The target was the Ig-like V-type domain of mouse NFAT activation molecule 1.

Target sequence: LPIMVSLANTDVFFSCRIEDFTRLQRDLPVKLFHTDIHGRRRWEKQINCQHRPGMENHTRDCMVKLSQANTSATGIYYFIVEGEETYQSDGVVILVR

Starting minibinder: GLRIQVSPADLYLNFYDGPAPSPEQRRRVAEAERDYDLEAVFVQPAEGMPGKLLWTYLFRRRR

Predicted complex (target, then binder):
Amino acid sequence: LPIMVSLANTDVFFSCRIEDFTRLQRDLPVKLFHTDIHGRRRWEKQINCQHRPGMENHTRDCMVKLSQANTSATGIYYFIVEGEETYQSDGVVILVR
Amino acid sequence: GLRIQVSPADLYLNFYDGPAPSPEQRRRVAEAERDYDLEAVFVQPAEGMPGKLLWTYLFRRRR
């Protein structure tokens, strides 16, 4: 998993790219999940995404900003898109120190 | 199906600016592109700043 190290009380940014290989061209909601260091799944948040024109497939980029993250934000973050099937990203480890 | 690829940001730049990037914004972005690949650009209304946009550039270090 990619690991990001950040200082406490700073903003943390990361993104995802969602490529849709179907012909449906749907903008399904994208949800962010966080698993803390104790293995507890914490919050669910819908995030804003922007389409990338000119890509071969229907593609969206989504940004997460964790404002002034403290050490409790440390954990694994991943994205879920739910439609007829559930799609889940790999995670990114965010280490706030 | 769908593929979801997570991109950690190795560098980010933020600017409060108008609908067209200022020369300073363009310069700073070009400078970052010397060592980093531009992964994504996000533009959104700046909270509390009518008429301003928040530009966010996310970069990833070349491998």
């Amino acid at each position: 998993l990619p690991i990001m190290v950040s200082l406490a009380n700073t903003d943390v940014f990361f993104s995802c790219r969602i490529e849709d290989f179907t012909r449906l061209q749907r903008d399904l909601p994208v949800k962010l999940f966080h698993t803390d260091i104790h293995g507890r799944r914490r919050w669910e948040k819908q995030i804003n995404c922007q389409h990338r024109p000119g890509m071969e497939n229907h593609t969206r980029d989504c940004m997460v900003k964790l404002s002034q993250a403290n050490t409790s934000a440390t954990g694994i973050y991943y994205f879920i898109v739910e439609g007829e099937e559930t799609y889940q990203s790999d995670g990114v480890v965010i280490l706030v120190r | 199906g769908l593929r979801i690829q997570v991109s950690p940001a190795d560098l980010y730049l933020n600017f409060y600016d108008g609908p067209a990037p200022s020369p300073e914004q363009r310069r700073r972005v070009a400078e970052a592109e010397r060592d980093y690949d531009l992964e994504a650009v996000f533009v959104q209304p700046a909270e509390g700043m009518p008429g301003k946009l928040l530009w966010t550039y996310l970069f990833r270090r070349r491998r």

Every structure and outcome here came from computational prediction, and none was confirmed by experiment.

Judged against the starting binder, F to N at position 42 with L to K at position 58 conferred greatly diminished predicted binding. Binder F42, on strand 2, had rested against target S15, Q50, D61, C62 and M63, and binder L58, on strand 3, against target F13 and M63. The mutant could not be placed reliably. Polar side chains probably suited this partly hydrophobic patch poorly, though the two effects could not be separated.

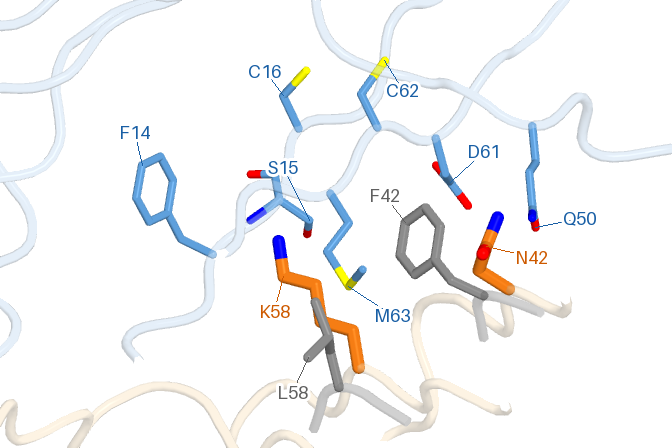
F to N at position 42 and L to K at position 58, overlaid on the earlier pose, with old side chains gray, new ones orange and target residues, including Q50 and M63, blue. Here and below, any dashes link polar atoms that lie close in one sampled model; the text follows the consensus of the predictions, so the two can differ.

With Y to F at position 12 and N to H at position 14, the modelled grip on the target loosened. On strand 1, binder Y12 had leaned on target F13, which binder N14 only grazed. No dependable pose emerged to show which edit mattered.

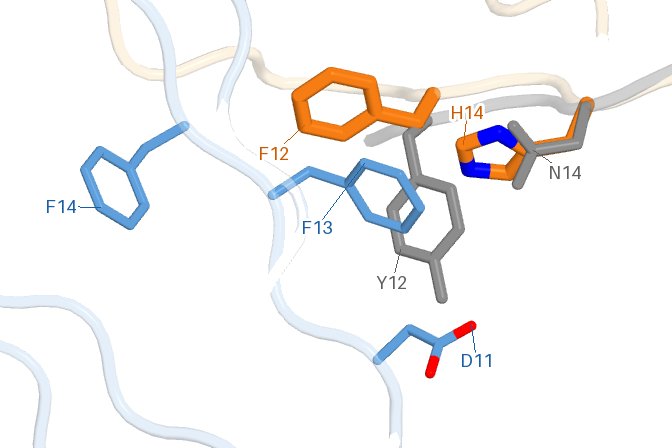
Y to F at position 12 and N to H at position 14, with target D11, F13 and F14.

The predicted outcome of F to L at position 42 was a loss of target engagement. The binder's placement became uncertain even though the side chain stayed hydrophobic, suggesting that the surface around target Q50 and M63 needed the size or flat shape of phenylalanine.

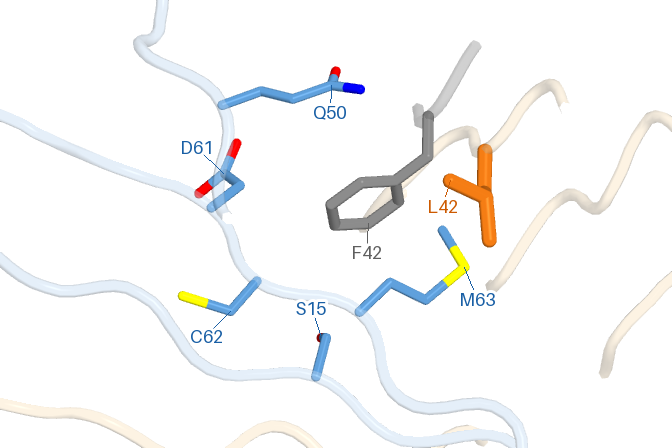
F to L at position 42, with target S15, Q50 and D61 to M63.

When R to P at position 3 and Q to F at position 44 were introduced, computed binding weakened. Binder R3 had made a backbone hydrogen bond and a salt bridge with target E19 and lain against target F21, while binder Q44 only brushed target M63. The mutant had no trustworthy pose. Proline lacks an amide hydrogen and may have disrupted strand pairing, but it was not tested alone.

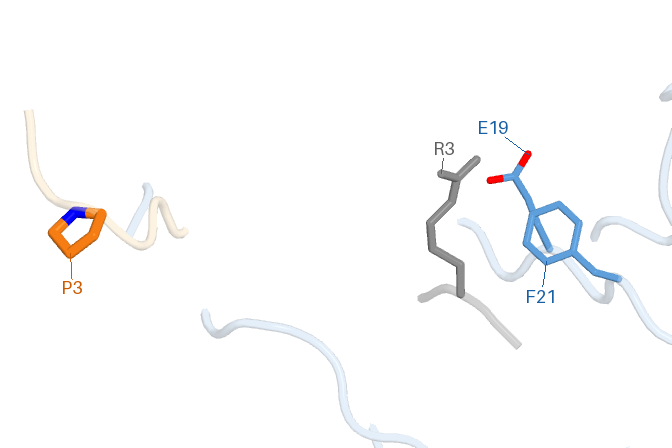
R to P at position 3, overlaid on the earlier pose, with target E19 and F21.

The model indicated that Y to I at position 12 left the interface about as strong as before. Isoleucine met target F13 as tyrosine had, so the contact apparently required neither a ring nor a hydroxyl. The starting binder remained the current lead.

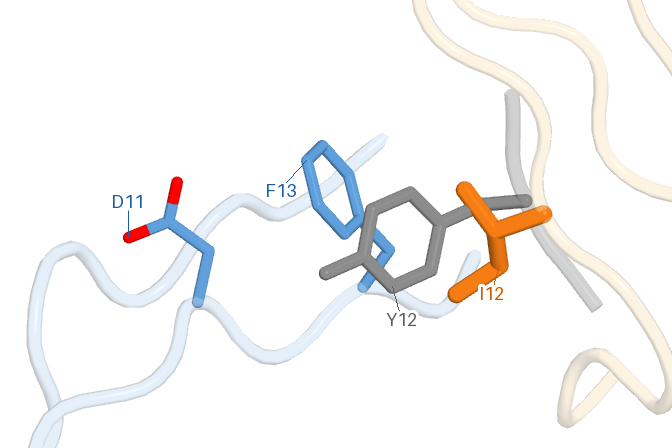
Y to I at position 12, with target D11 and F13.

In predicted binding, R to E at position 3 with F to V at position 42 made the binder inferior to the current lead. The complex was too uncertain to interpret. Glutamate may have repelled target E19, the former salt-bridge partner, and valine may have been too small to replace the ring against target M63.

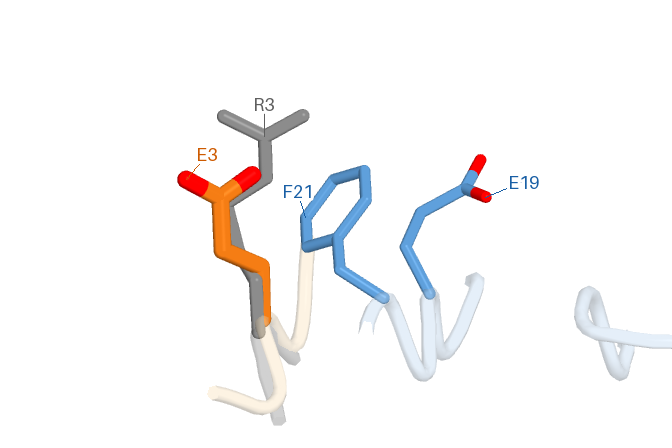
R to E at position 3, with target E19 and F21.

Compared with the current lead, G to M at position 1 with E to L at position 39 conferred improved predicted binding. At the binder's N-terminus, M1 kept the backbone hydrogen bond with target F21 and added packing against that residue. On strand 2, binder E39 had scarcely reached target R17, whereas L39 hydrogen-bonded to it through the backbone. Either gain could have helped, and both edits were carried forward.

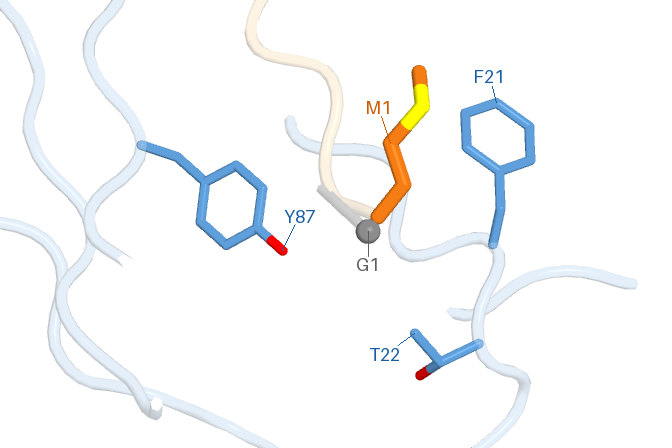
G to M at position 1, with target F21, T22 and Y87.

The computed grip loosened sharply with T to L at position 56. Binder T56, on strand 3, had sat against target M63, and the mutant found no convincing pose. The larger leucine perhaps crowded a space suited to a short, beta-branched residue.

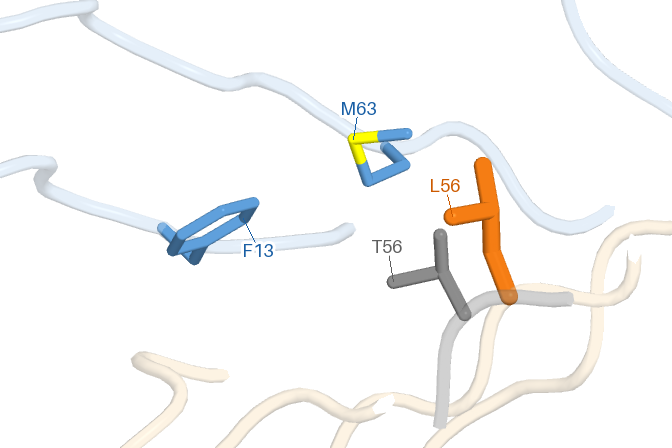
T to L at position 56, with target F13 and M63.

For Q to E at position 5, the predicted outcome was essentially no change in engagement. The backbone hydrogen bond with target R17 persisted, and binder L2 picked up target I18. The new charge formed no salt bridge with the arginine, and the edit was not kept.

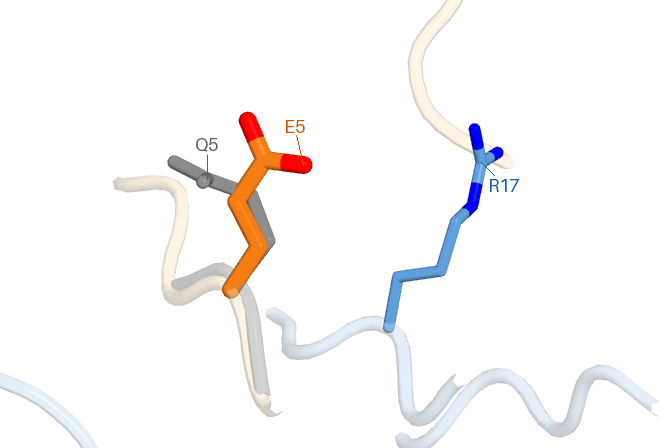
Q to E at position 5, with target R17.

Introducing L to P at position 2 into the current lead weakened modelled binding. Leucine had touched target D20, V81 and Y87, but proline reached only Y87. Binder M1 also lost its hydrogen bond and packing with target F21, and binder R3 its salt bridge with target E19. Proline probably distorted the start of strand 1.

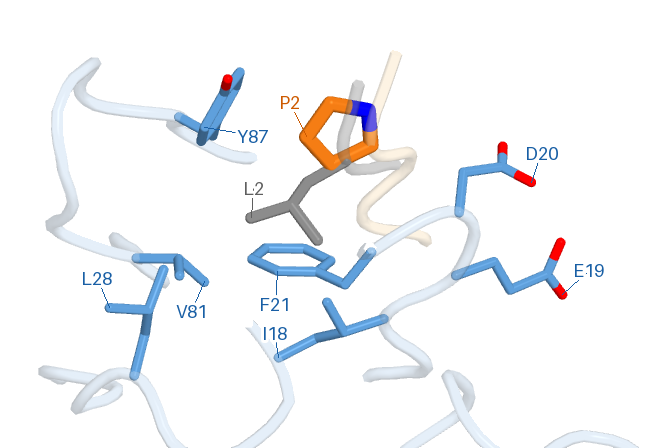
L to P at position 2, with target residues including D20, V81 and Y87.

According to the model, M to L at position 1 with V to N at position 43 left interface strength about the same. Binder L1 kept the backbone bond with target F21 but lost the packing, and binder N43 kept the backbone bond to target Q50. Reliance on main-chain atoms may explain the tolerance. Neither edit was retained.

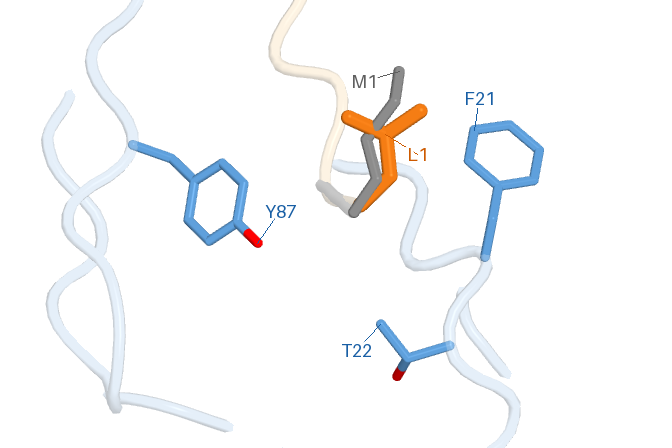
M to L at position 1, with target F21, T22 and Y87.

Q to E at position 5 with F to Y at position 42 was expected to make the binder far inferior to the current lead. No reliable pose remained. Since the position 5 edit had been neutral alone, tyrosine was the likely cause, its hydroxyl perhaps fitting poorly where phenylalanine had met target Q50 and D61 to M63.

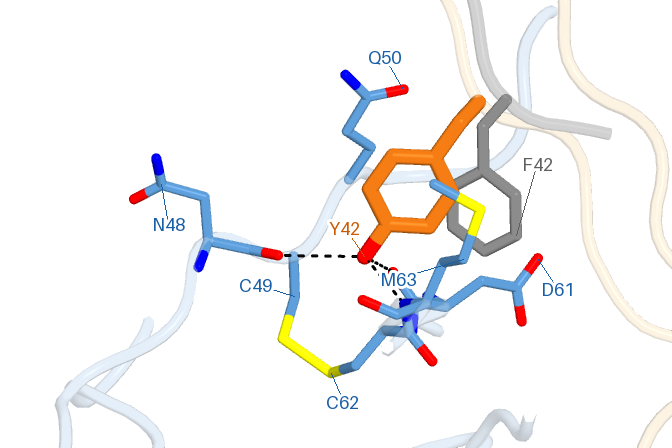
F to Y at position 42, with target N48 to Q50 and D61 to M63.

Set against the current lead, Q to V at position 5 conferred no real change in predicted binding. The backbone bond with target R17 survived, again suggesting that the main chain did the work here. Binder L2 gained contact with target I18 and binder I4 with target F79, without evident benefit, and the edit was dropped.

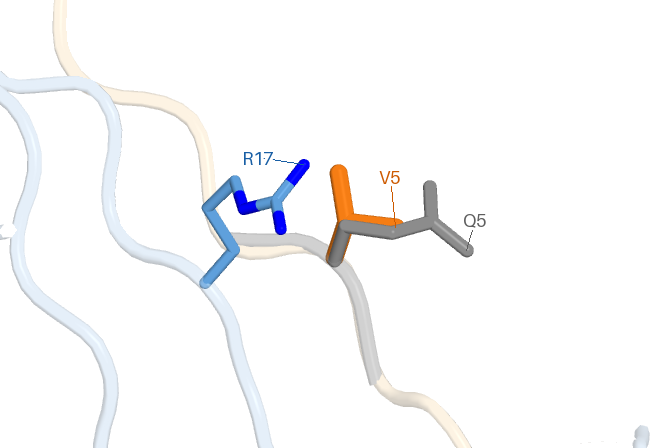
Q to V at position 5, with target R17.

With L to D at position 39, the predicted grip slackened. Aspartate traded the backbone bond to target R17 for a salt bridge. Binder L2, I4 and N14 gained packing, but binder A9 lost its backbone hydrogen bond and packing with target F13, and binder L58 also lost touch with F13. Those losses apparently outweighed the new charge pair.

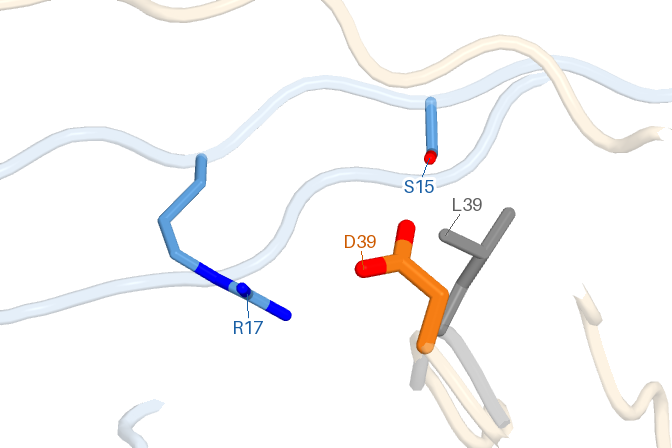
L to D at position 39, with target S15 and R17.

The computed outcome of L to R at position 2 with Q to D at position 5 was a large loss of engagement. The mutant could not be positioned with confidence. Arginine put a charge where leucine had covered target V81 and Y87, and aspartate, a poor strand former, may have disturbed pairing with target R17. Their separate shares were unknown.

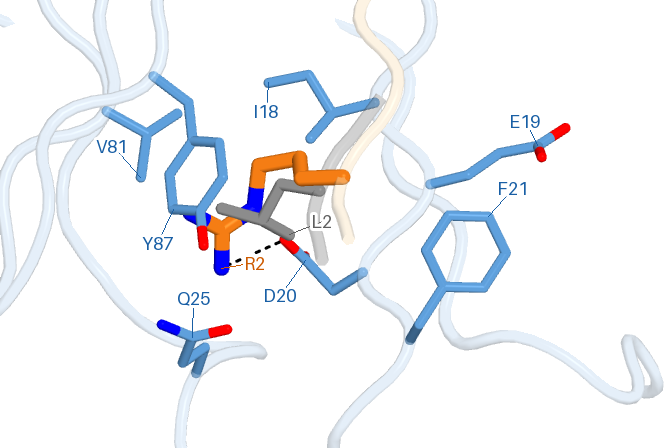
L to R at position 2, with target residues including D20, V81 and Y87.

When Y to V at position 12 entered the current lead, predicted binding improved greatly. Valine still lay against target F13, and binder L2 gained target I18, a contact also seen in neutral mutants. The contacts therefore did not explain the gain. A compact, strand-favoring residue may have fitted better than tyrosine or the isoleucine tried in the starting binder. The edit was carried forward.

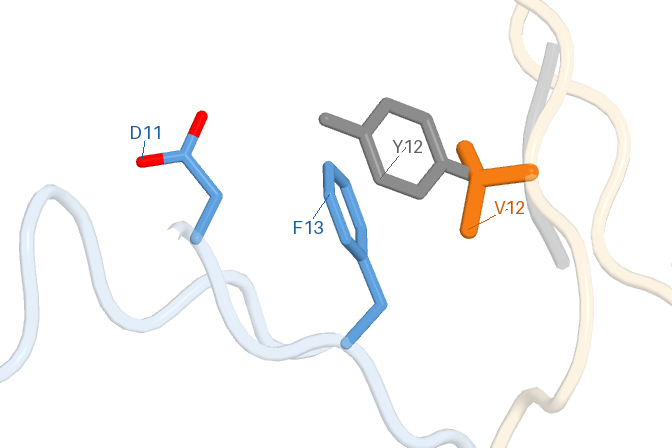
Y to V at position 12, with target D11 and F13.

The model indicated that P to L at position 8 strengthened the interface. Leucine, on strand 1, kept proline's contacts with target P2 and M4 and also reached target I3 and V92, probably covering this hydrophobic patch more fully. Binder V41 gained a backbone hydrogen bond to target R52, while binder L2 lost target I18. This mutant became the current lead.

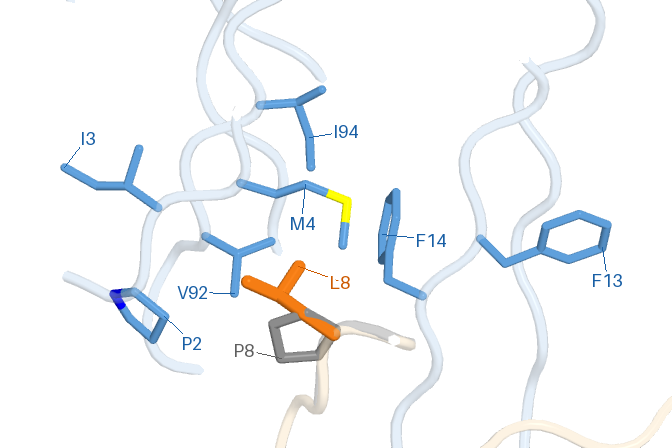
P to L at position 8, with target residues including P2, I3, M4 and V92.

In modelled binding, M to E at position 1 with F to Y at position 42 made the binder far inferior to the current lead. Binder E1 kept its backbone bond with target F21, but neither it nor binder R3 packed there. Binder Y42 left target D61 and C62 for N48 and C49, hydrogen-bonding to the N48 backbone, and nearby strand 2 hydrogen bonds rearranged. The displaced ring was consistent with the earlier tyrosine mutant, although glutamate may have contributed.

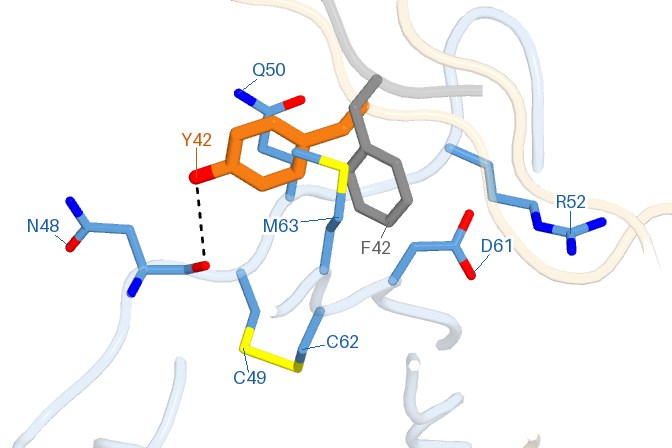
F to Y at position 42, with target N48 to Q50, R52 and D61 to M63.

Judged against the current lead, A to I at position 9 conferred diminished predicted binding. Isoleucine touched target F14 as well as F13 but lost the backbone hydrogen bond with F13. Binder M1, V41 and L58 also lost contacts, while binder I4 and L39 gained some. The extra bulk probably pushed the paired strands apart.

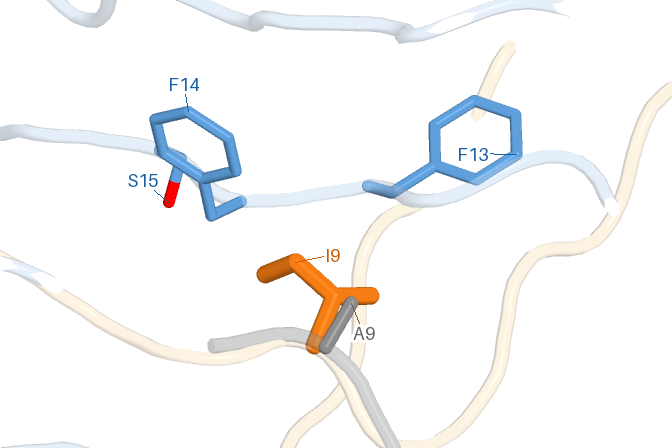
A to I at position 9, with target F13, F14 and S15.

The best design overall carried G to M at position 1, P to L at position 8, Y to V at position 12 and E to L at position 39. Its interface was confidently modelled, and its predicted binding was far better than that of the start.

Final sequence: MLRIQVSLADLVLNFYDGPAPSPEQRRRVAEAERDYDLLAVFVQPAEGMPGKLLWTYLFRRRR

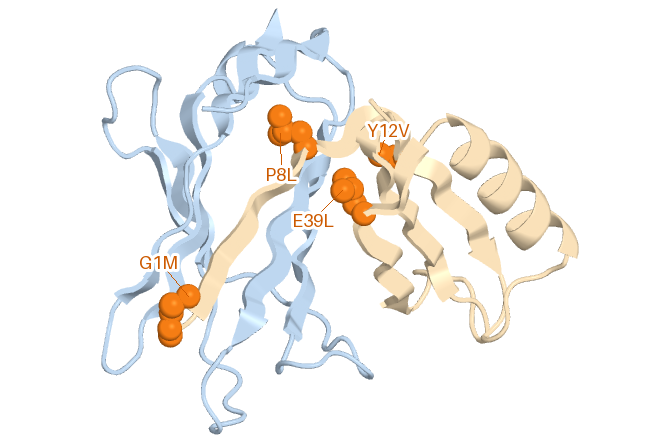
The final complex, with the target pale blue, the binder pale orange and side chains that differ from the start as orange spheres.

The predictions favored a binder whose first strand paired with the target backbone, joining binder positions 1, 3, 5, 7 and 9 to target F21, E19, R17, S15 and F13. Along it they favored leucine at 2 and 8 for hydrophobic packing, small alanine at 9 and compact valine at 12. Binder R3 supplied a salt bridge, and binder I4 and V6 added packing, though none was varied alone. Position 5 accepted glutamate or valine.

On the other strands, the predictions favored phenylalanine at 42 and threonine at 56, which joined binder L58 around target M63. Leucine at 39 was favored in combination with methionine at 1. They argued against proline at 2, added bulk at 9 or 56, aspartate at 39 and any of the tested replacements for binder F42, even tyrosine.